The target is a bacterial protein of the DinB family. Its binding site is mostly helical, with adjoining loops and a little strand, and mixes aromatic, aliphatic and charged side chains.

Target sequence: MASAADLSANIQNALKGYLDELRLAEQHWERAPVSSGEGEEAWNARQVAEHIAGAATFFGAGIATALGVPGPERRQPQFAAVADAVAGTESAHHALLGVVGGLSEEQIALEFEAPRFGKTTVANLAGIVAFHLTDHAGQLKKLREG

Starting minibinder, 78 residues: SEEREEARETILLMFQIIRFELIMNEAPEEEIEALEELVEAFEAGTMTAEEREEFARRQRQNGPARDNLAELLDIALA

All structures and outcomes here come from computational prediction, so real binding may differ. Each mutant is built on, and compared with, the best design so far, called the template.

## Mutant 1

What does A65G do in the binder loop following helix 3?

Result: The modelled interface deteriorates sharply. Ala65 grazes target Lys142, whereas Gly65 grazes target Asp135, and binder Arg60 leaves target Glu41. Glycine's flexibility may unsettle this loop.

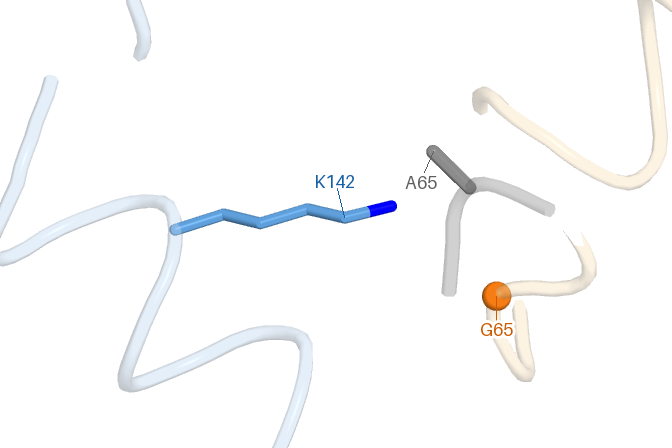
A65G beside target Lys142, with the old side chain gray, the new one orange and target residues blue. In every panel, a dashed line is a polar contact in that particular model; some don't hold up in repeat predictions, and the text doesn't count them.

## Mutant 2

How does Q16Y + R60Y + R66L, spanning helix 1, helix 3 and the loop, fare?

Result: It is predicted to be severely damaging. In the template, Gln16 hydrogen-bonds to target Asn124, Arg60 touches target Glu41, and Arg66 forms a salt bridge with target Asp135. The mutant cannot be placed reliably, and no single edit can be blamed.

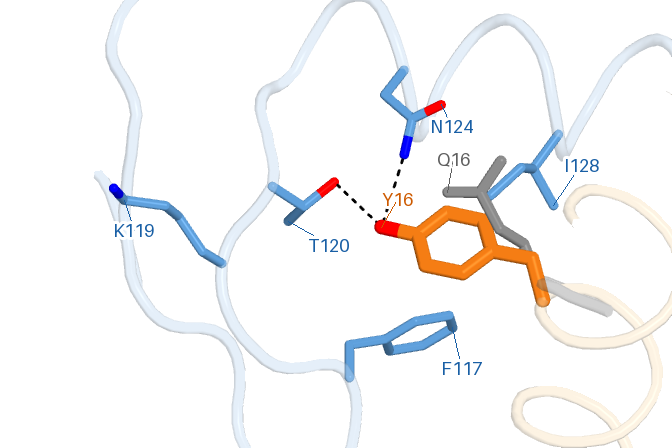
Q16Y with target Phe117, Asn124 and Ile128.

## Mutant 3

What follows the charge reversal E29R in helix 2?

Result: Computed binding goes down. Glu29 forms a salt bridge with target Arg116, while Arg29 finds no lasting partner, probably because like charges repel. Binder Arg19 also loses its hydrogen bond to that residue's backbone.

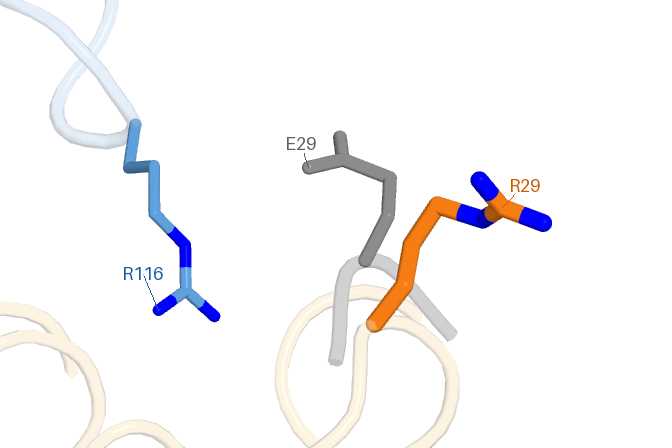
E29R with target Arg116.

## Mutant 4

How does Q16I affect helix 1?

Result: The edit is expected to reduce affinity. Isoleucine still rests against target Phe117 and Ile128 but cannot replace glutamine's hydrogen bond to Asn124, suggesting that the amide matters.

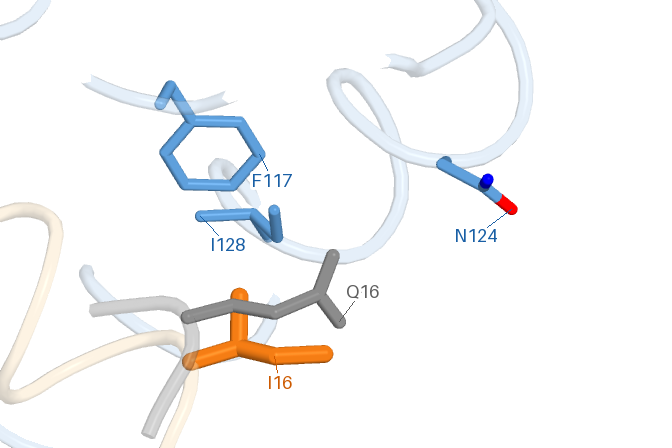
Q16I with target Phe117, Asn124 and Ile128.

## Mutant 5

What happens with I23Q, further along helix 1?

Result: The predicted effect is strongly negative. Ile23 nestles against target Phe58, Arg116 and Phe117, whereas the mutant has no dependable binding position. A polar amide probably suits this largely nonpolar patch poorly.

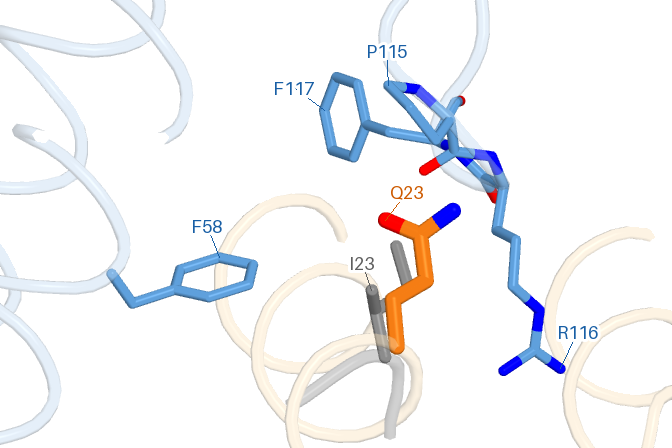
I23Q, overlaid on the earlier pose, with target Phe58, Arg116 and Phe117.

## Mutant 6

What does P64V do in the loop?

Result: The modelled interface improves, and this becomes the template. Valine keeps proline's contact with target Asp135 but not Gln139. Binder Thr10 reaches target Phe131, while the binder's bonds to target Glu40 and Lys142 disappear. These exchanges do not readily explain the gain.

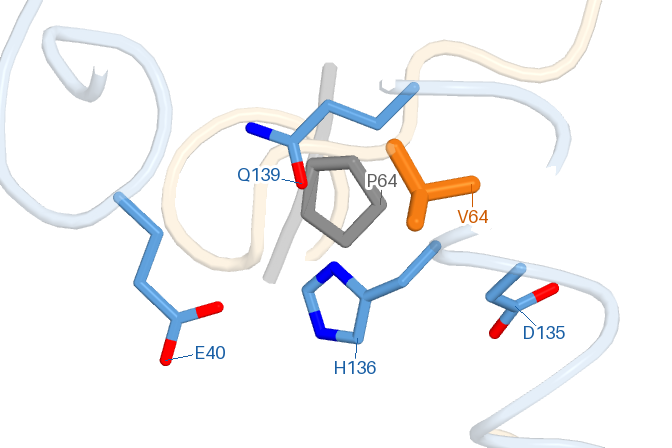
P64V with target Glu40, Asp135 and Gln139.

## Mutant 7

How does A65G fare next to Val64?

Result: Computed binding falls. Alanine and glycine both hydrogen-bond through the backbone to target Lys142, and binder Asp67 regains its salt bridge there, so the contacts leave the decline unexplained.

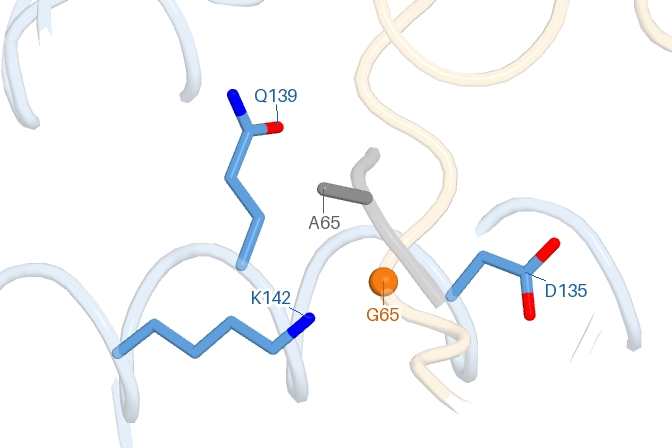
A65G with target Asp135, Gln139 and Lys142.

## Mutant 8

What comes of L13F + R19L + I23E, all in helix 1?

Result: A large reduction in affinity is expected. Phe13 adds target Asn124 and Gly127 to leucine's contacts, but Leu19 loses arginine's hydrogen bond to the target's Arg116 backbone, and Glu23 retains only target Phe58. Charge in that nonpolar patch may be costly, though no edit is isolated.

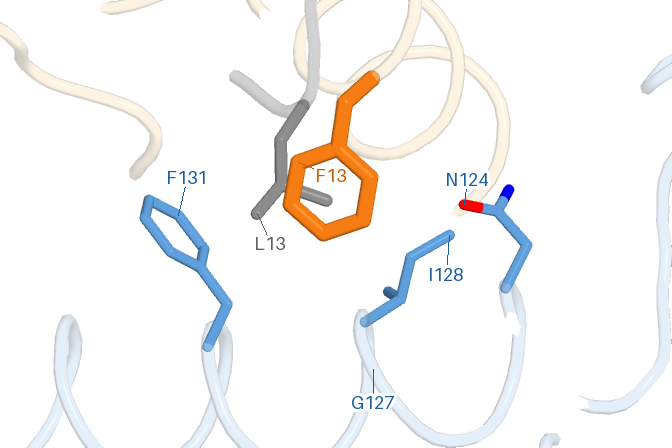
L13F with target Asn124, Gly127, Ile128 and Phe131.

## Mutant 9

How does I17T + G63L + A65G, in helix 1 and the loop, perform?

Result: The combination is predicted to be advantageous, and all three edits enter the template. Ile17 touches only target Phe131, while Thr17 also reaches Ile128 and His132. Leu63 lies against target Phe131 and Asp135, where glycine only skimmed other residues. At position 65, the backbone hydrogen bond shifts from target Lys142 to Asp135. Since A65G alone is unfavorable, the glycine may depend on its new neighbors, but credit cannot be divided.

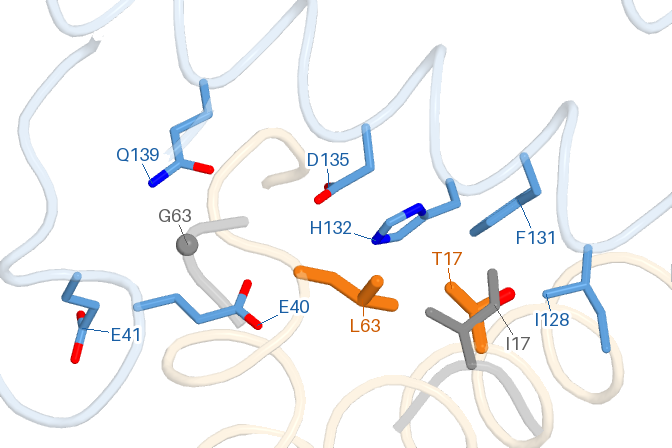
I17T and G63L with target Ile128, Phe131, His132 and Asp135.

## Mutant 10

What does T17Q change in helix 1?

Result: The predicted effect is negative. Glutamine gains a hydrogen bond to target Asp135 but gives up threonine's contact with Ile128, and binder Glu21 stops packing against target His51 and His132. The longer side chain may fit less snugly.

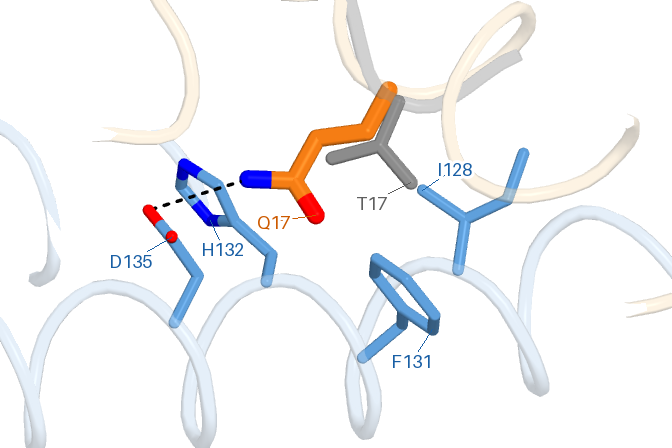
T17Q with target Ile128, Phe131, His132 and Asp135.

## Mutant 11

What is the effect of I23V in helix 1?

Result: It is predicted to be tolerated, with little change, and the template keeps isoleucine. Valine loses target Phe117 but still touches Arg116, which binder Ile32 now also reaches. Compared with glutamine, this suggests that staying nonpolar matters more than exact size.

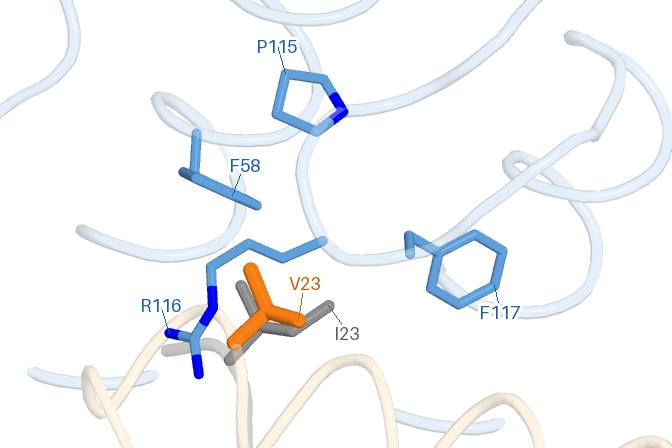
I23V with target Phe58, Arg116 and Phe117.

## Mutant 12

How does E21V in helix 1 turn out?

Result: The modelled interface deteriorates. Glu21 hydrogen-bonds to target His51, His132 and His136, while valine merely brushes Glu40 and His132. Those bonds apparently outweigh any repulsion between the glutamate and nearby target Glu40.

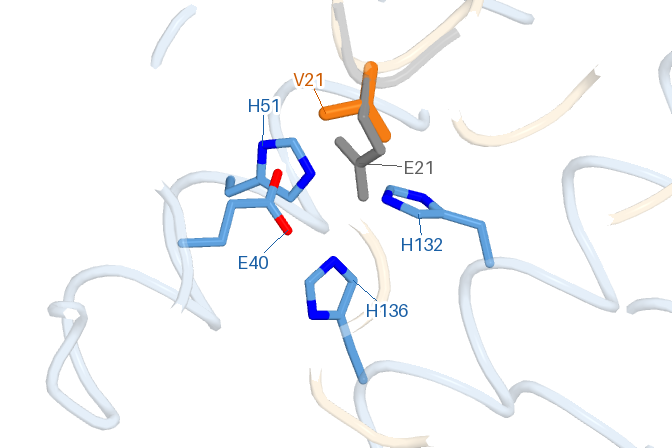
E21V with target Glu40, His51, His132 and His136.

## Mutant 13

What does N25P + R60E + V64K do across helix 1, helix 3 and the loop?

Result: Computed binding drops steeply. Pro25 loses asparagine's hydrogen bond to target Glu40 and may distort the helix. Glu60 puts a negative charge beside target Glu41, which arginine lightly touches. Lys64 keeps valine's contacts, but the individual effects cannot be separated.

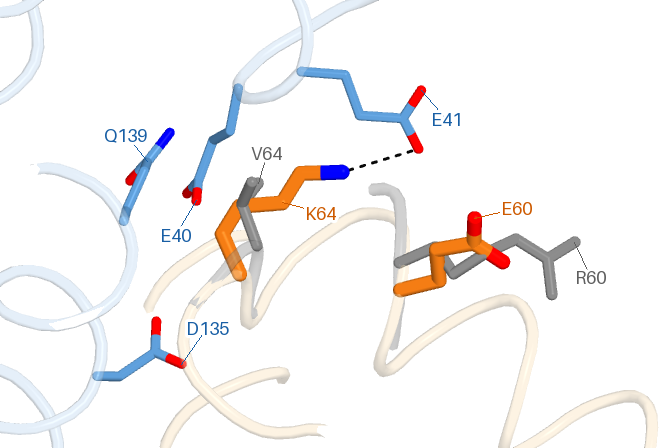
V64K and R60E with target Glu40, Glu41, Asp135 and Gln139.

## Mutant 14

What follows R66K in the loop?

Result: The predicted effect is neutral, so arginine stays. Both side chains lie against target Phe131 and Asp135, with a backbone hydrogen bond to the latter. Either long, basic residue seems to serve.

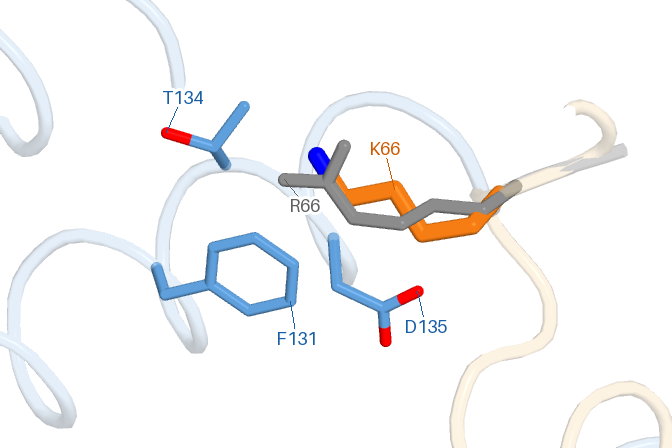
R66K with target Phe131, Thr134 and Asp135.

## Mutant 15

How does the loop respond to G65N?

Result: The edit is expected to reduce affinity greatly. Glycine's backbone hydrogen bond to target Asp135 vanishes, as does that of binder Arg66, and asparagine only skims target Lys142. With Leu63 present, the loop may need a shape most accessible to glycine.

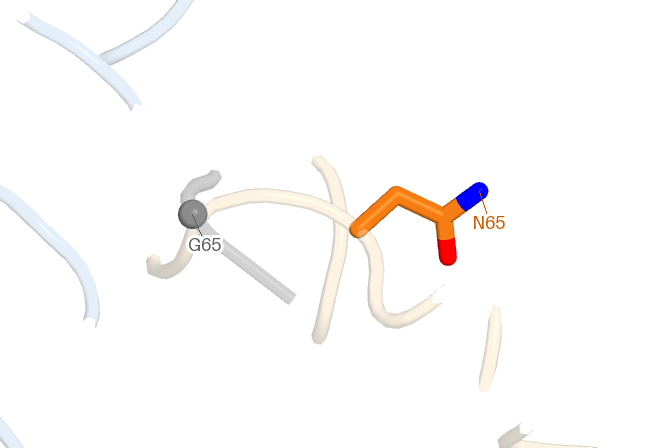
G65N, with no target residue close enough to be drawn.

## Mutant 16

What happens with L63R in the same loop?

Result: The modelled interface deteriorates severely. Leucine contacts target Phe131 and Asp135, whereas arginine moves to Glu40 and Gln139, close to the like-charged Lys142. Lost hydrophobic packing and repulsion probably both contribute.

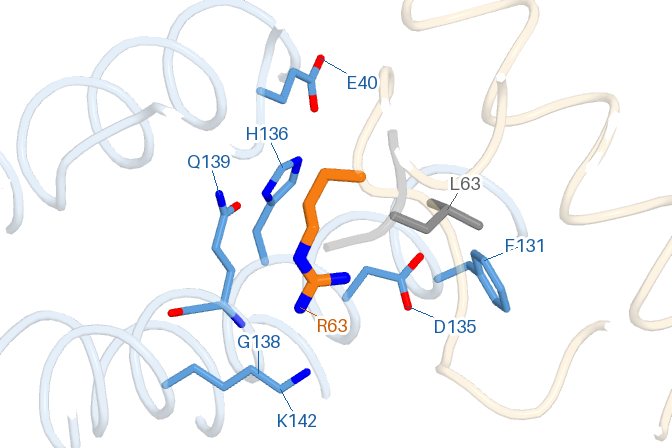
L63R with target Glu40, Phe131, Asp135, Gln139 and Lys142.

## Mutant 17

How does V64P, restoring the loop's original residue, fare?

Result: It is expected to enhance affinity and becomes the template. Like valine, proline touches target Glu40, Glu41 and Gln139, with a backbone hydrogen bond to Lys142. Binder Thr10 regains target Phe131, and binder Phe20 trades target Ala55 for Phe117 and Leu125. Proline may steady the loop now containing Leu63 and Gly65; valine's earlier advantage suggests that context decides.

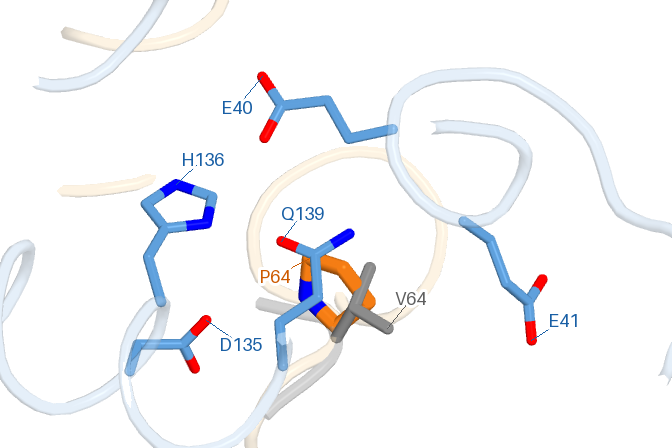
V64P with target Glu40, Glu41, Asp135 and Gln139.

## Mutant 18

What comes of E21A + E29V + G65K, in helix 1, helix 2 and the loop?

Result: The combination is predicted to be highly damaging, with no reliable docking. It replaces the binder residues that bond to the target's histidines, Arg116 and Asp135. Each position is sensitive when edited alone, so all three may contribute.

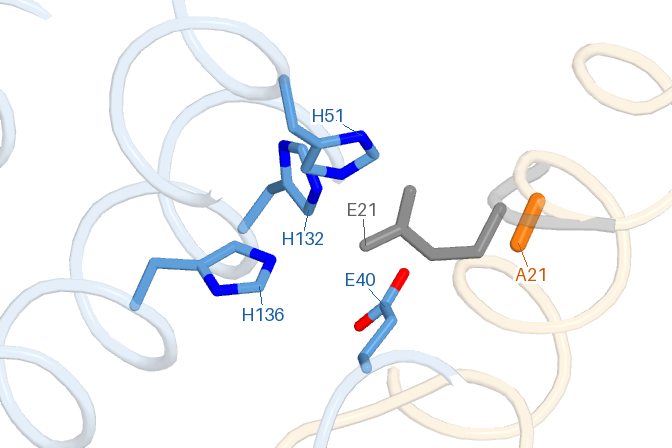
E21A with target Glu40, His51, His132 and His136.

## What the target wants

Mutant 17 is the best design overall. It differs from the start by I17T + G63L + A65G, and its confidently modelled interface is greatly improved.

Final sequence: SEEREEARETILLMFQTIRFELIMNEAPEEEIEALEELVEAFEAGTMTAEEREEFARRQRQNLPGRDNLAELLDIALA

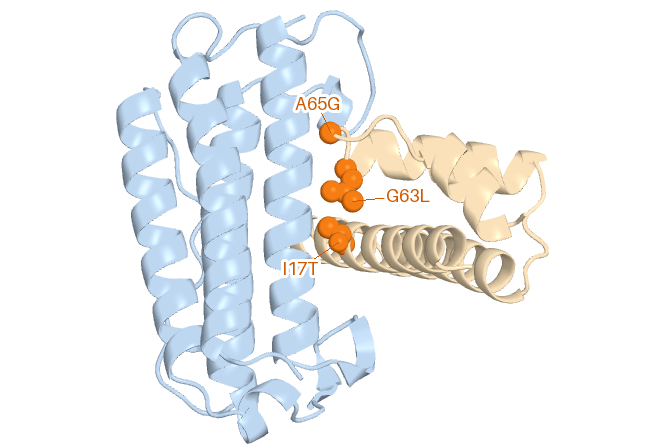
The final complex, with the target pale blue, the binder pale orange and side chains that differ from the start as orange spheres.

The predictions favor a binder helix presenting nonpolar side chains to the target's aromatic surface. Binder Leu13 and Met14 meet target Phe131, while binder Phe20 and Met24 cover target Phe58 and Phe59. Binder position 23 takes isoleucine or valine, and compact threonine suits position 17 better than glutamine.

Around this core, they favor matched polar partners: binder Gln16 for target Asn124, binder Glu21 for the target's histidines, and binder Glu29 for target Arg116. In the binder loop, Leu63, Pro64 and Gly65 work best as a set, followed by arginine or lysine at 66.

The changes to avoid, according to the predictions, are a polar residue at binder position 23, positive charge at 29 or 63, loss of the hydrogen-bonding groups at 16 or 21, and a larger residue at 65 once Leu63 is in place.